A tryptophan, the only aromatic residue of the site, sat at the edge of a strip of hydrophobic side chains with charges along its rim. That mostly helical surface lay near the C-terminus of our target, an HTH cro/C1-type domain-containing protein from Hyphomicrobiales.

The target sequence: MRECMSGRKSNARSGEAPHPVDVIAGRNLHIARTLAGYTQQRLADEVGLTFQQIQKYENAKSRMSISRAWQFSQLLGISFSAFVEGADDKPIDWAMSGPEFNEWLSLYVRARKTDQLPEITAVASRIVKLCEPDPEHSQCR

The starting design, a minibinder of 66 residues: SQRERNRRPFGLIMEFLTRMARTNPKAKEILEFGEQLTEKQQAKFLQVGLDNDGITIAQFKRMVLQ

Predicted complex (target, then binder):
Amino acid sequence: MRECMSGRKSNARSGEAPHPVDVIAGRNLHIARTLAGYTQQRLADEVGLTFQQIQKYENAKSRMSISRAWQFSQLLGISFSAFVEGADDKPIDWAMSGPEFNEWLSLYVRARKTDQLPEITAVASRIVKLCEPDPEHSQCR
Amino acid sequence: SQRERNRRPFGLIMEFLTRMARTNPKAKEILEFGEQLTEKQQAKFLQVGLDNDGITIAQFKRMVLQ
């Protein structure tokens, strides 16, 4: 696609296109909030915002200030740098919004509600090992 | 010692297996095995994996059914 008209133009009215880092930060906020067991409404209540403002952050319709992101990191128990994870050194290359990802995220959140997440994780890890084709570690039965 | 706390974790593990079984025949085998277990055997299902590394599915099944 080409710019038909050169020149800067007074057409800068839509400086609202989301920067890729703001998209990443919104996705990481969504993940962190869901992992912490917060609804958008509950997170909004704790920081004095509306749930629509939380939704805007998560969808990159509004930019998070640094102080707001810090506040979220403290409430959600994550490092502040988690919001920009994938922006500098390596992008997140797995889809963070696909139906399969959401199914796994939901399952993880439900496991956390049992207060037995370490036990569930250990069993799941064992099941994965049982399902691997790993002959050098367990060849001959 | 995980006997009375096993009901909800077992159900979540079976959901995990259900998702794996979509593409993994070994997971399907373990899923079908788990669907037939009594509550006592379900507790054993959860415990055996923690204590033994490097076992086969056949060995796992035998240990759960003891």

Every structure and every change in binding here was predicted by computer, and none was observed in an experiment.

The binder laid its first helix along the strip, with L12, I13, F16 and M20 against the target, while its later helices and a loop met the stretch from target V123 to E132. Each trial made mutations in the best binder so far, which I'll call the template.

In the first trial it was I to V at position 57 that was evaluated, and the result was predicted to bind about as tightly as the template. In helix 4, I57 had rested against target L130, which the shorter valine hardly reached. That contact apparently mattered little, and the template stayed.

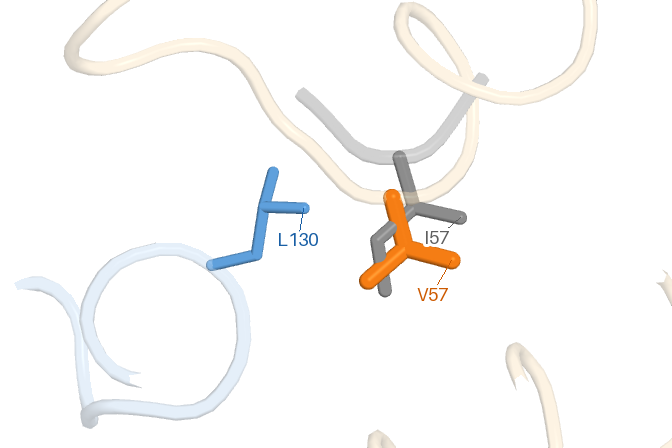
I to V at position 57 beside target L130, with the old side chain gray, the new one orange and target residues blue. The close-ups each come from a single predicted structure, whose polar contacts are dashed; the text goes by what most predictions agree on, which may be fewer bonds.

Grafting I to N at position 13 onto the template loosened its predicted grip. I13 had nestled among target I120, V123 and A124, and with asparagine the binder could not be placed reliably. A polar amide would probably give up water there and find few hydrogen bonds in return.

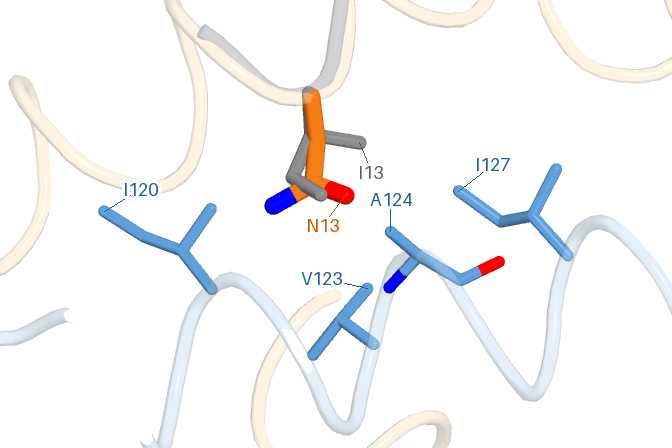
I to N at position 13, with target I120, V123, A124 and I127.

Q to Y at position 2, R to Q at 5, E to G at 15 and L to W at 17: a far worse binder, by prediction. In the template, R5 and E15 had formed salt bridges with target E119 and R110, and L17 had touched target I127. The variant gave no trustworthy pose. Glycine may have weakened helix 1, or tryptophan crowded the interface, but the trial could not separate them.

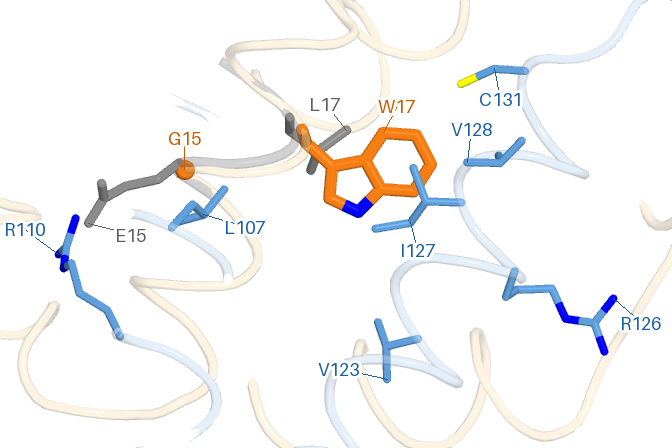
L to W at position 17 and E to G at 15, laid onto the template's pose near target L107, R110 and I127.

Next it was E to A at position 15, R to N at 22, K to R at 26 and D to N at 53, and the computed binding was far looser. The binder's placement became uncertain. E15, R22 and D53 had paired with target R110, E103 and K129, so stripping away complementary charges was a plausible cause.

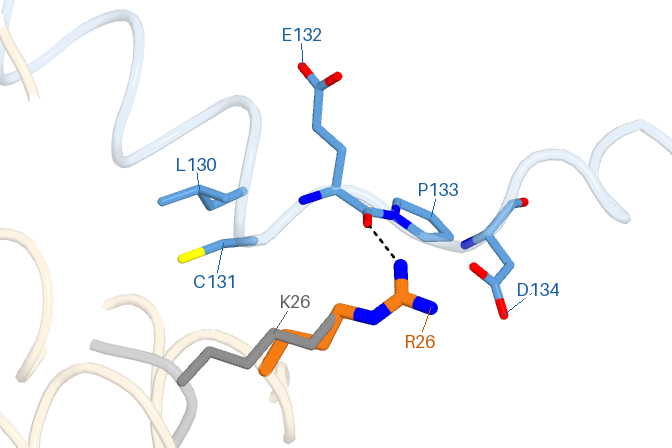
K to R at position 26, with target C131, E132 and D134.

Putting L to Y at position 50 into the template left its modelled grip about unchanged. This helix 3 leucine had only grazed target A122 and V123, whereas tyrosine lay against E119 and A122. Binder R5 lost its salt bridge to target E119, as it had in the first trial, again with no net cost. Leucine stayed.

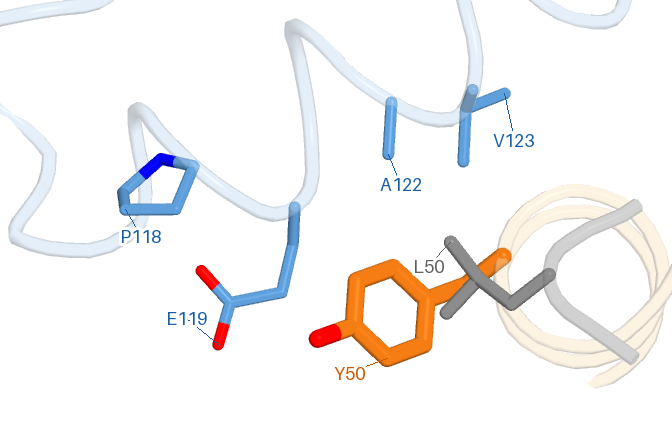
L to Y at position 50, with target E119, A122 and V123.

R to F at position 5, L to I at 12, E to K at 15 and L to M at 50: a worse predicted binder. F5 let go of target Q116 and E119. I12 touched target I120 in place of L107, R110 and A111, and M50 reached E119. K15 set a positive charge beside target R110, turning attraction into likely repulsion, although its share of the loss was unknown.

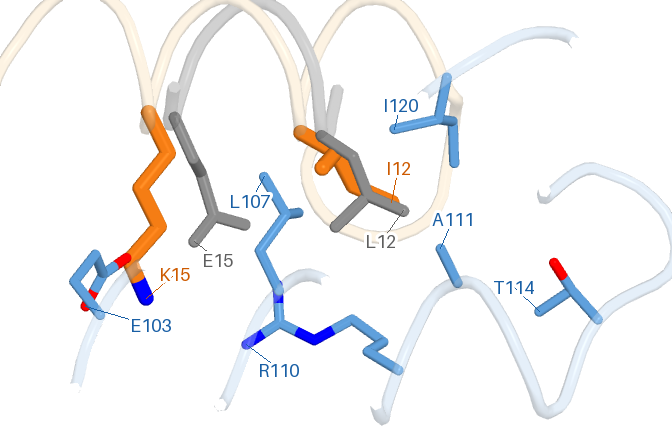
L to I at position 12 and E to K at 15, with target L107, R110, A111 and I120.

Then it was R to I at position 19, and this binder was predicted to hold more tightly. The arginine had made a salt bridge with target E103 and leaned on W104, our tryptophan. Isoleucine packed against both, binder M20 joined it on W104, and binder K26 gained a salt bridge with target D134. Hydrophobic cover for the ring seemed worth more than the lost charge pair, perhaps because binder R22 still served E103. This became the template.

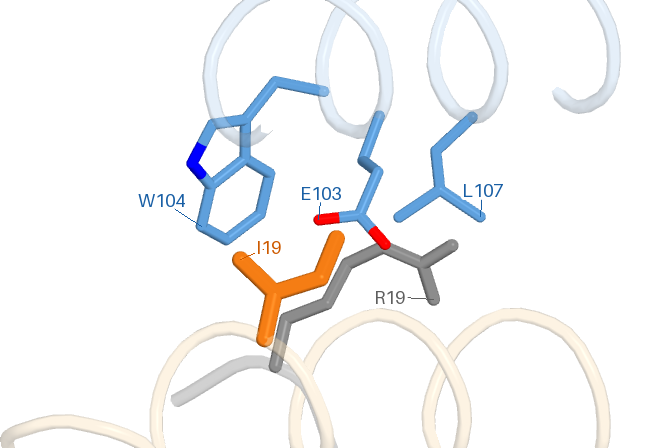
R to I at position 19, with target E103, W104 and L107.

Grafting on L to I at position 46 improved the computed grip. Both side chains met target V123 from helix 3, and binder L50 now reached target E119. Branching nearer the backbone may have adjusted how the helix sat, though the contacts explained little. The mutation was carried forward alongside I19.

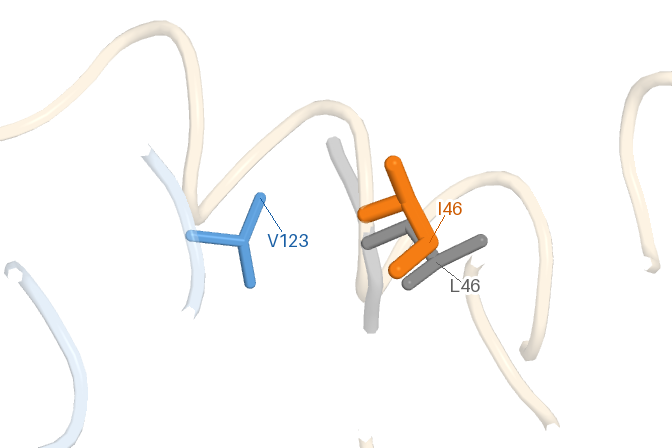
L to I at position 46, with target V123.

P to A at position 9, L to F at 12, F to M at 16 and F to V at 45: a better binder, as modelled. F12 kept target L107, R110 and A111 and added T114 and I120. M16 held target W104, A124, I127 and V128 but released L107. A9 drew back from target Q116 and I120, and V45 from I127. The larger ring at 12 may have filled spare room, and alanine generally suits a helix better than proline, but the credit belonged to the set. All four entered the template.

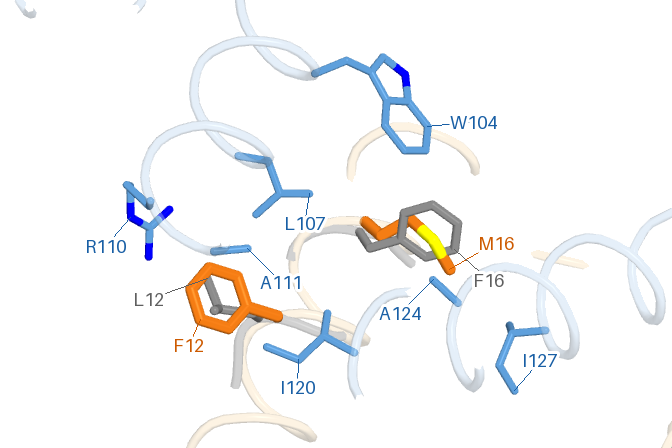
F to M at position 16 and L to F at 12, with target W104, L107, R110, I120 and I127.

It was then the turn of R to P at position 5, I to H at 13, M to E at 16 and N to L at 52, and predicted binding was far weaker. No dependable pose emerged. I13 and M16 had covered the hydrophobic patch around target A124, where polar or charged groups would be costly to bury, and proline could have disturbed helix 1.

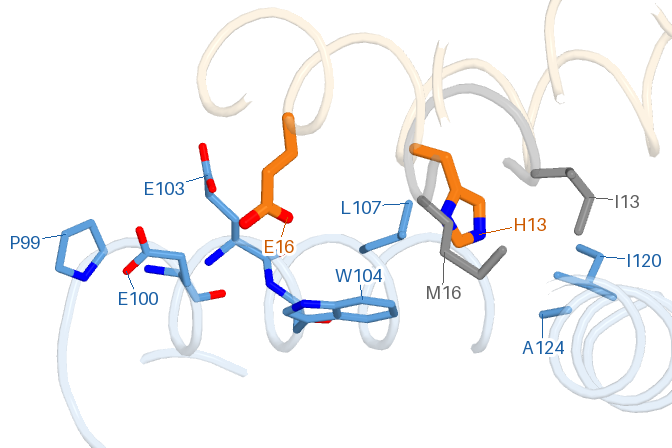
M to E at position 16 and I to H at 13, laid onto the template's pose near target W104, L107, I120 and A124.

Adding R to L at position 5, K to R at 26, D to E at 53 and F to I at 60 greatly loosened the expected grip. R26 kept the lysine's contacts. L5 still held target Q116 but lacked the salt bridge that R5 now made with D115. I60 largely withdrew from target I127 and L130. E53, though still negative, lost the salt bridges to target R126 and K129, suggesting that reach mattered as well as charge.

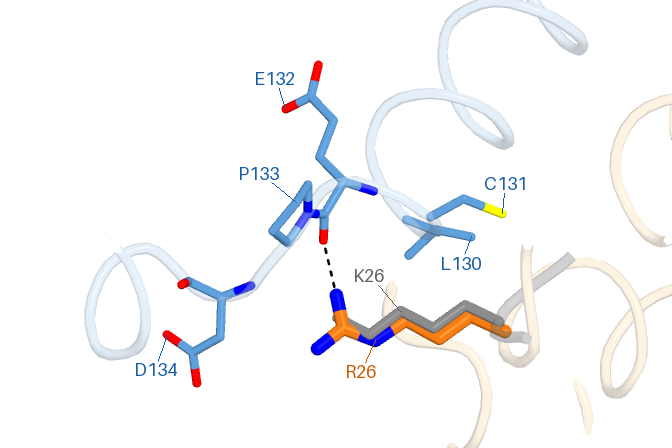
K to R at position 26, with target L130 through D134.

I to M at position 30: no real change in predicted binding. From helix 2, isoleucine had pressed on target L130, while methionine only brushed L130 and C131. Binder I57 regained contact with L130, perhaps compensating, and binder N52 and D53 lost their polar links to target R126. The template stood.

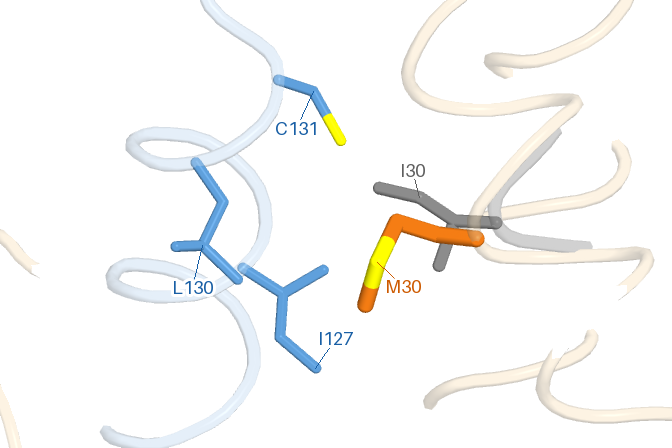
I to M at position 30, with target I127, L130 and C131.

Next under evaluation were N to I at position 24, K to S at 26, G to E at 49 and D to Q at 53, giving a far looser binder in the prediction. I24 and S26 touched target C131, but the hydrogen bonds to the backbone of C131 and E132 were gone. Q53 left target R126 and K129 altogether. E49 formed a new salt bridge with R126, which evidently could not offset the rest.

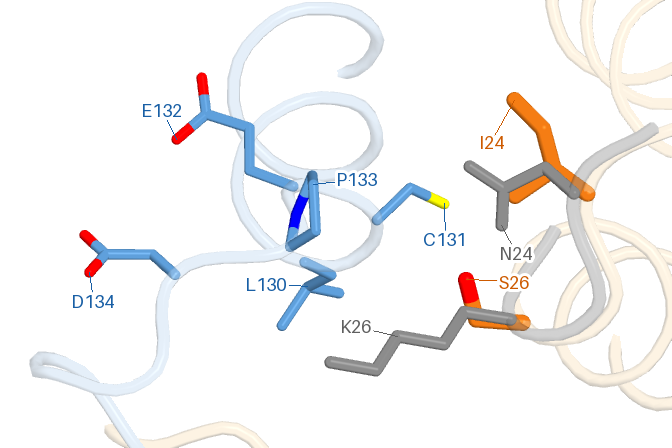
K to S at position 26 and N to I at 24, with target C131, E132 and P133.

Grafting Q to Y at position 2 onto the template left its computed grip much the same. Neither residue made lasting contact with the target, so this mutation was probably not the trouble in the third trial. It was not kept.

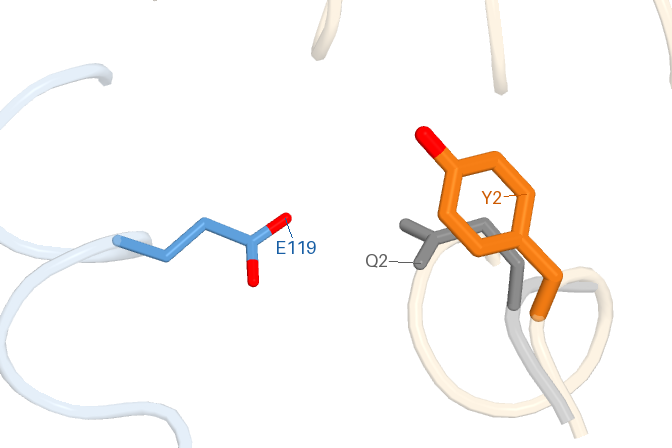
Q to Y at position 2, with target E119.

E to Q at position 15, N to V at 24, G to W at 49 and I to V at 57: a worse binder, by calculation. W49 spread over target V123, R126, I127 and L130, and V57 met L130. But Q15 made only a hydrogen bond where there had been a salt bridge to target R110, and V24 lost the hydrogen bond to C131. Binder M16 and L17 also slipped off target V128 and I127, as though the tryptophan had gained its contacts at their expense.

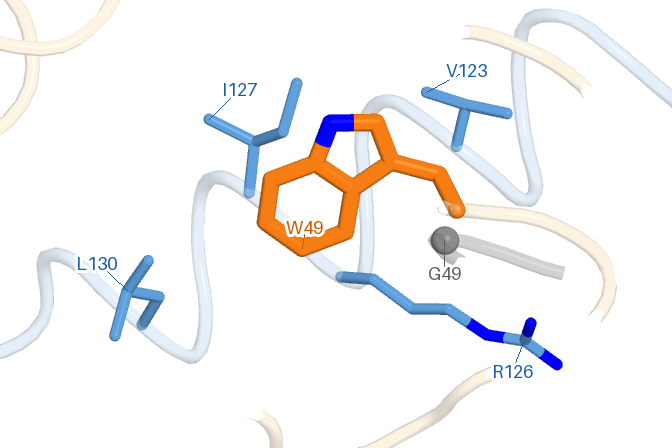
G to W at position 49, with target V123, R126, I127 and L130.

Then it was R to V at position 5, M to A at 16, L to F at 50 and D to W at 53, and the binder was predicted to be far weaker. A16 kept only target W104, probably leaving a hollow over A124, I127 and V128. V5 and W53 stayed against the target but made no salt bridges, and F50 shifted its packing to target A122.

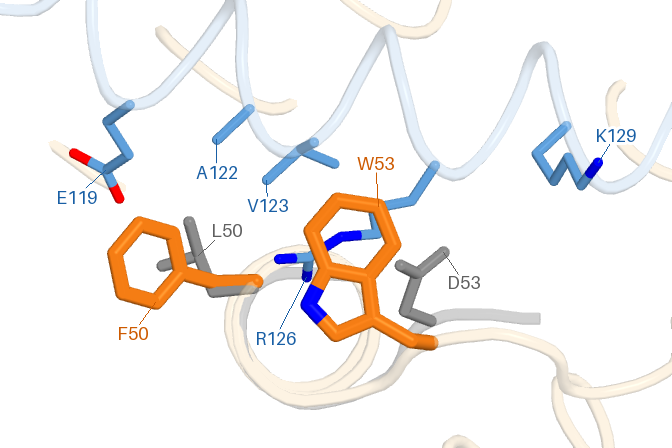
L to F at position 50 and D to W at 53, with target A122, V123, R126 and K129.

Introducing L to F at position 50 alone left the predicted grip about where it was. The ring kept target E119 and V123 and added A122, while binder G49, N52 and D53 lost polar links to target R126. The previous trial's loss therefore seemed to depend on its other mutations. The template kept leucine.

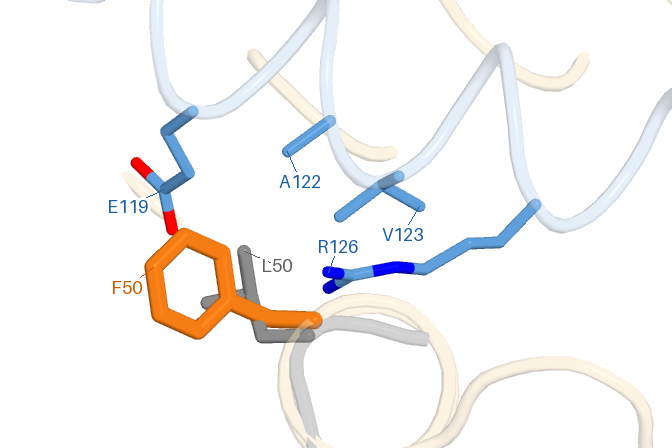
L to F at position 50, with target E119, A122, V123 and R126.

G to A at position 49: essentially no change in modelled binding. The hydrogen bond to target R126 came from the binder's backbone, so alanine could preserve it. Binder I46 and L50 left target E119, L50 found A122, and D53 lost its salt bridge to R126. Glycine stayed.

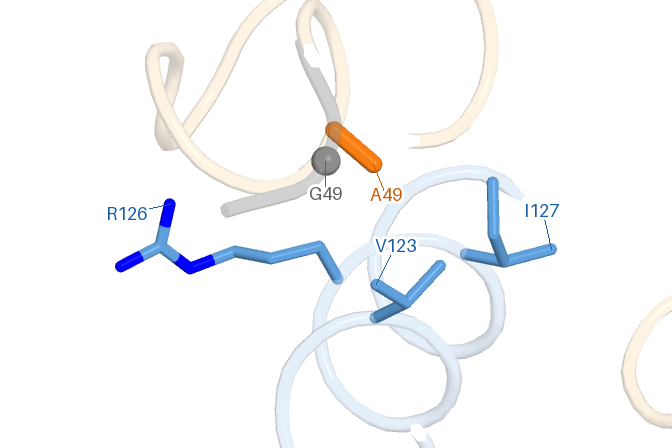
G to A at position 49, with target V123, R126 and I127.

It was I to L at position 55 that came next, and the result was predicted to be about as tight as the template. Both versions of this loop residue merely skimmed target L130, so there was probably little to gain or lose.

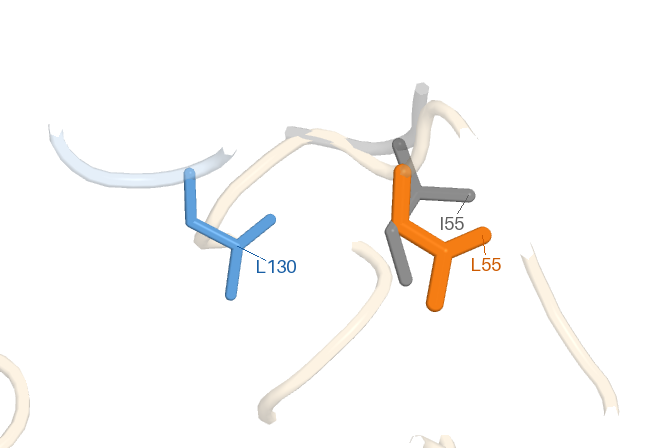
I to L at position 55, with target L130.

The best design overall was thus the template from the ninth trial, carrying A9, F12, M16, I19, V45 and I46. Its interface was modelled with confidence, and it was predicted to bind far better than the start.

Its sequence: SQRERNRRAFGFIMEMLTIMARTNPKAKEILEFGEQLTEKQQAKVIQVGLDNDGITIAQFKRMVLQ

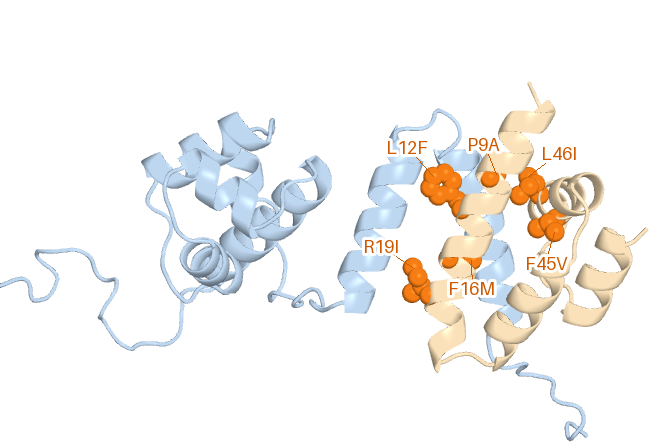
The whole final complex, with the target pale blue, the binder pale orange and side chains that differ from the start as orange spheres.

So what did this target want from a binder? The predictions favored a hydrophobic face on helix 1, with isoleucine at 13 over target V123 and A124 and isoleucine at 19 against W104. Phenylalanine at 12 and methionine at 16 completed that face, although they were favored only as part of a set. On helix 3, isoleucine was preferred to leucine at 46, against target V123.

Around that core, the favored designs kept complementary charges: binder R5 near target D115, E15 at R110, R22 at E103 and D53 at K129, with binder N24 and K26 hydrogen bonding to the target's backbone. Every variant that replaced D53 was predicted to be far worse, always with other mutations present, yet its salt bridge to target R126 could go at little cost. Binder positions 2, 30, 49, 50, 55 and 57 tolerated the single mutations tried. The predictions argued against a polar residue at 13 and, less directly, against a charged or tiny one at 16, bulk at 49, and neutralizing or reversing the charges along the rim.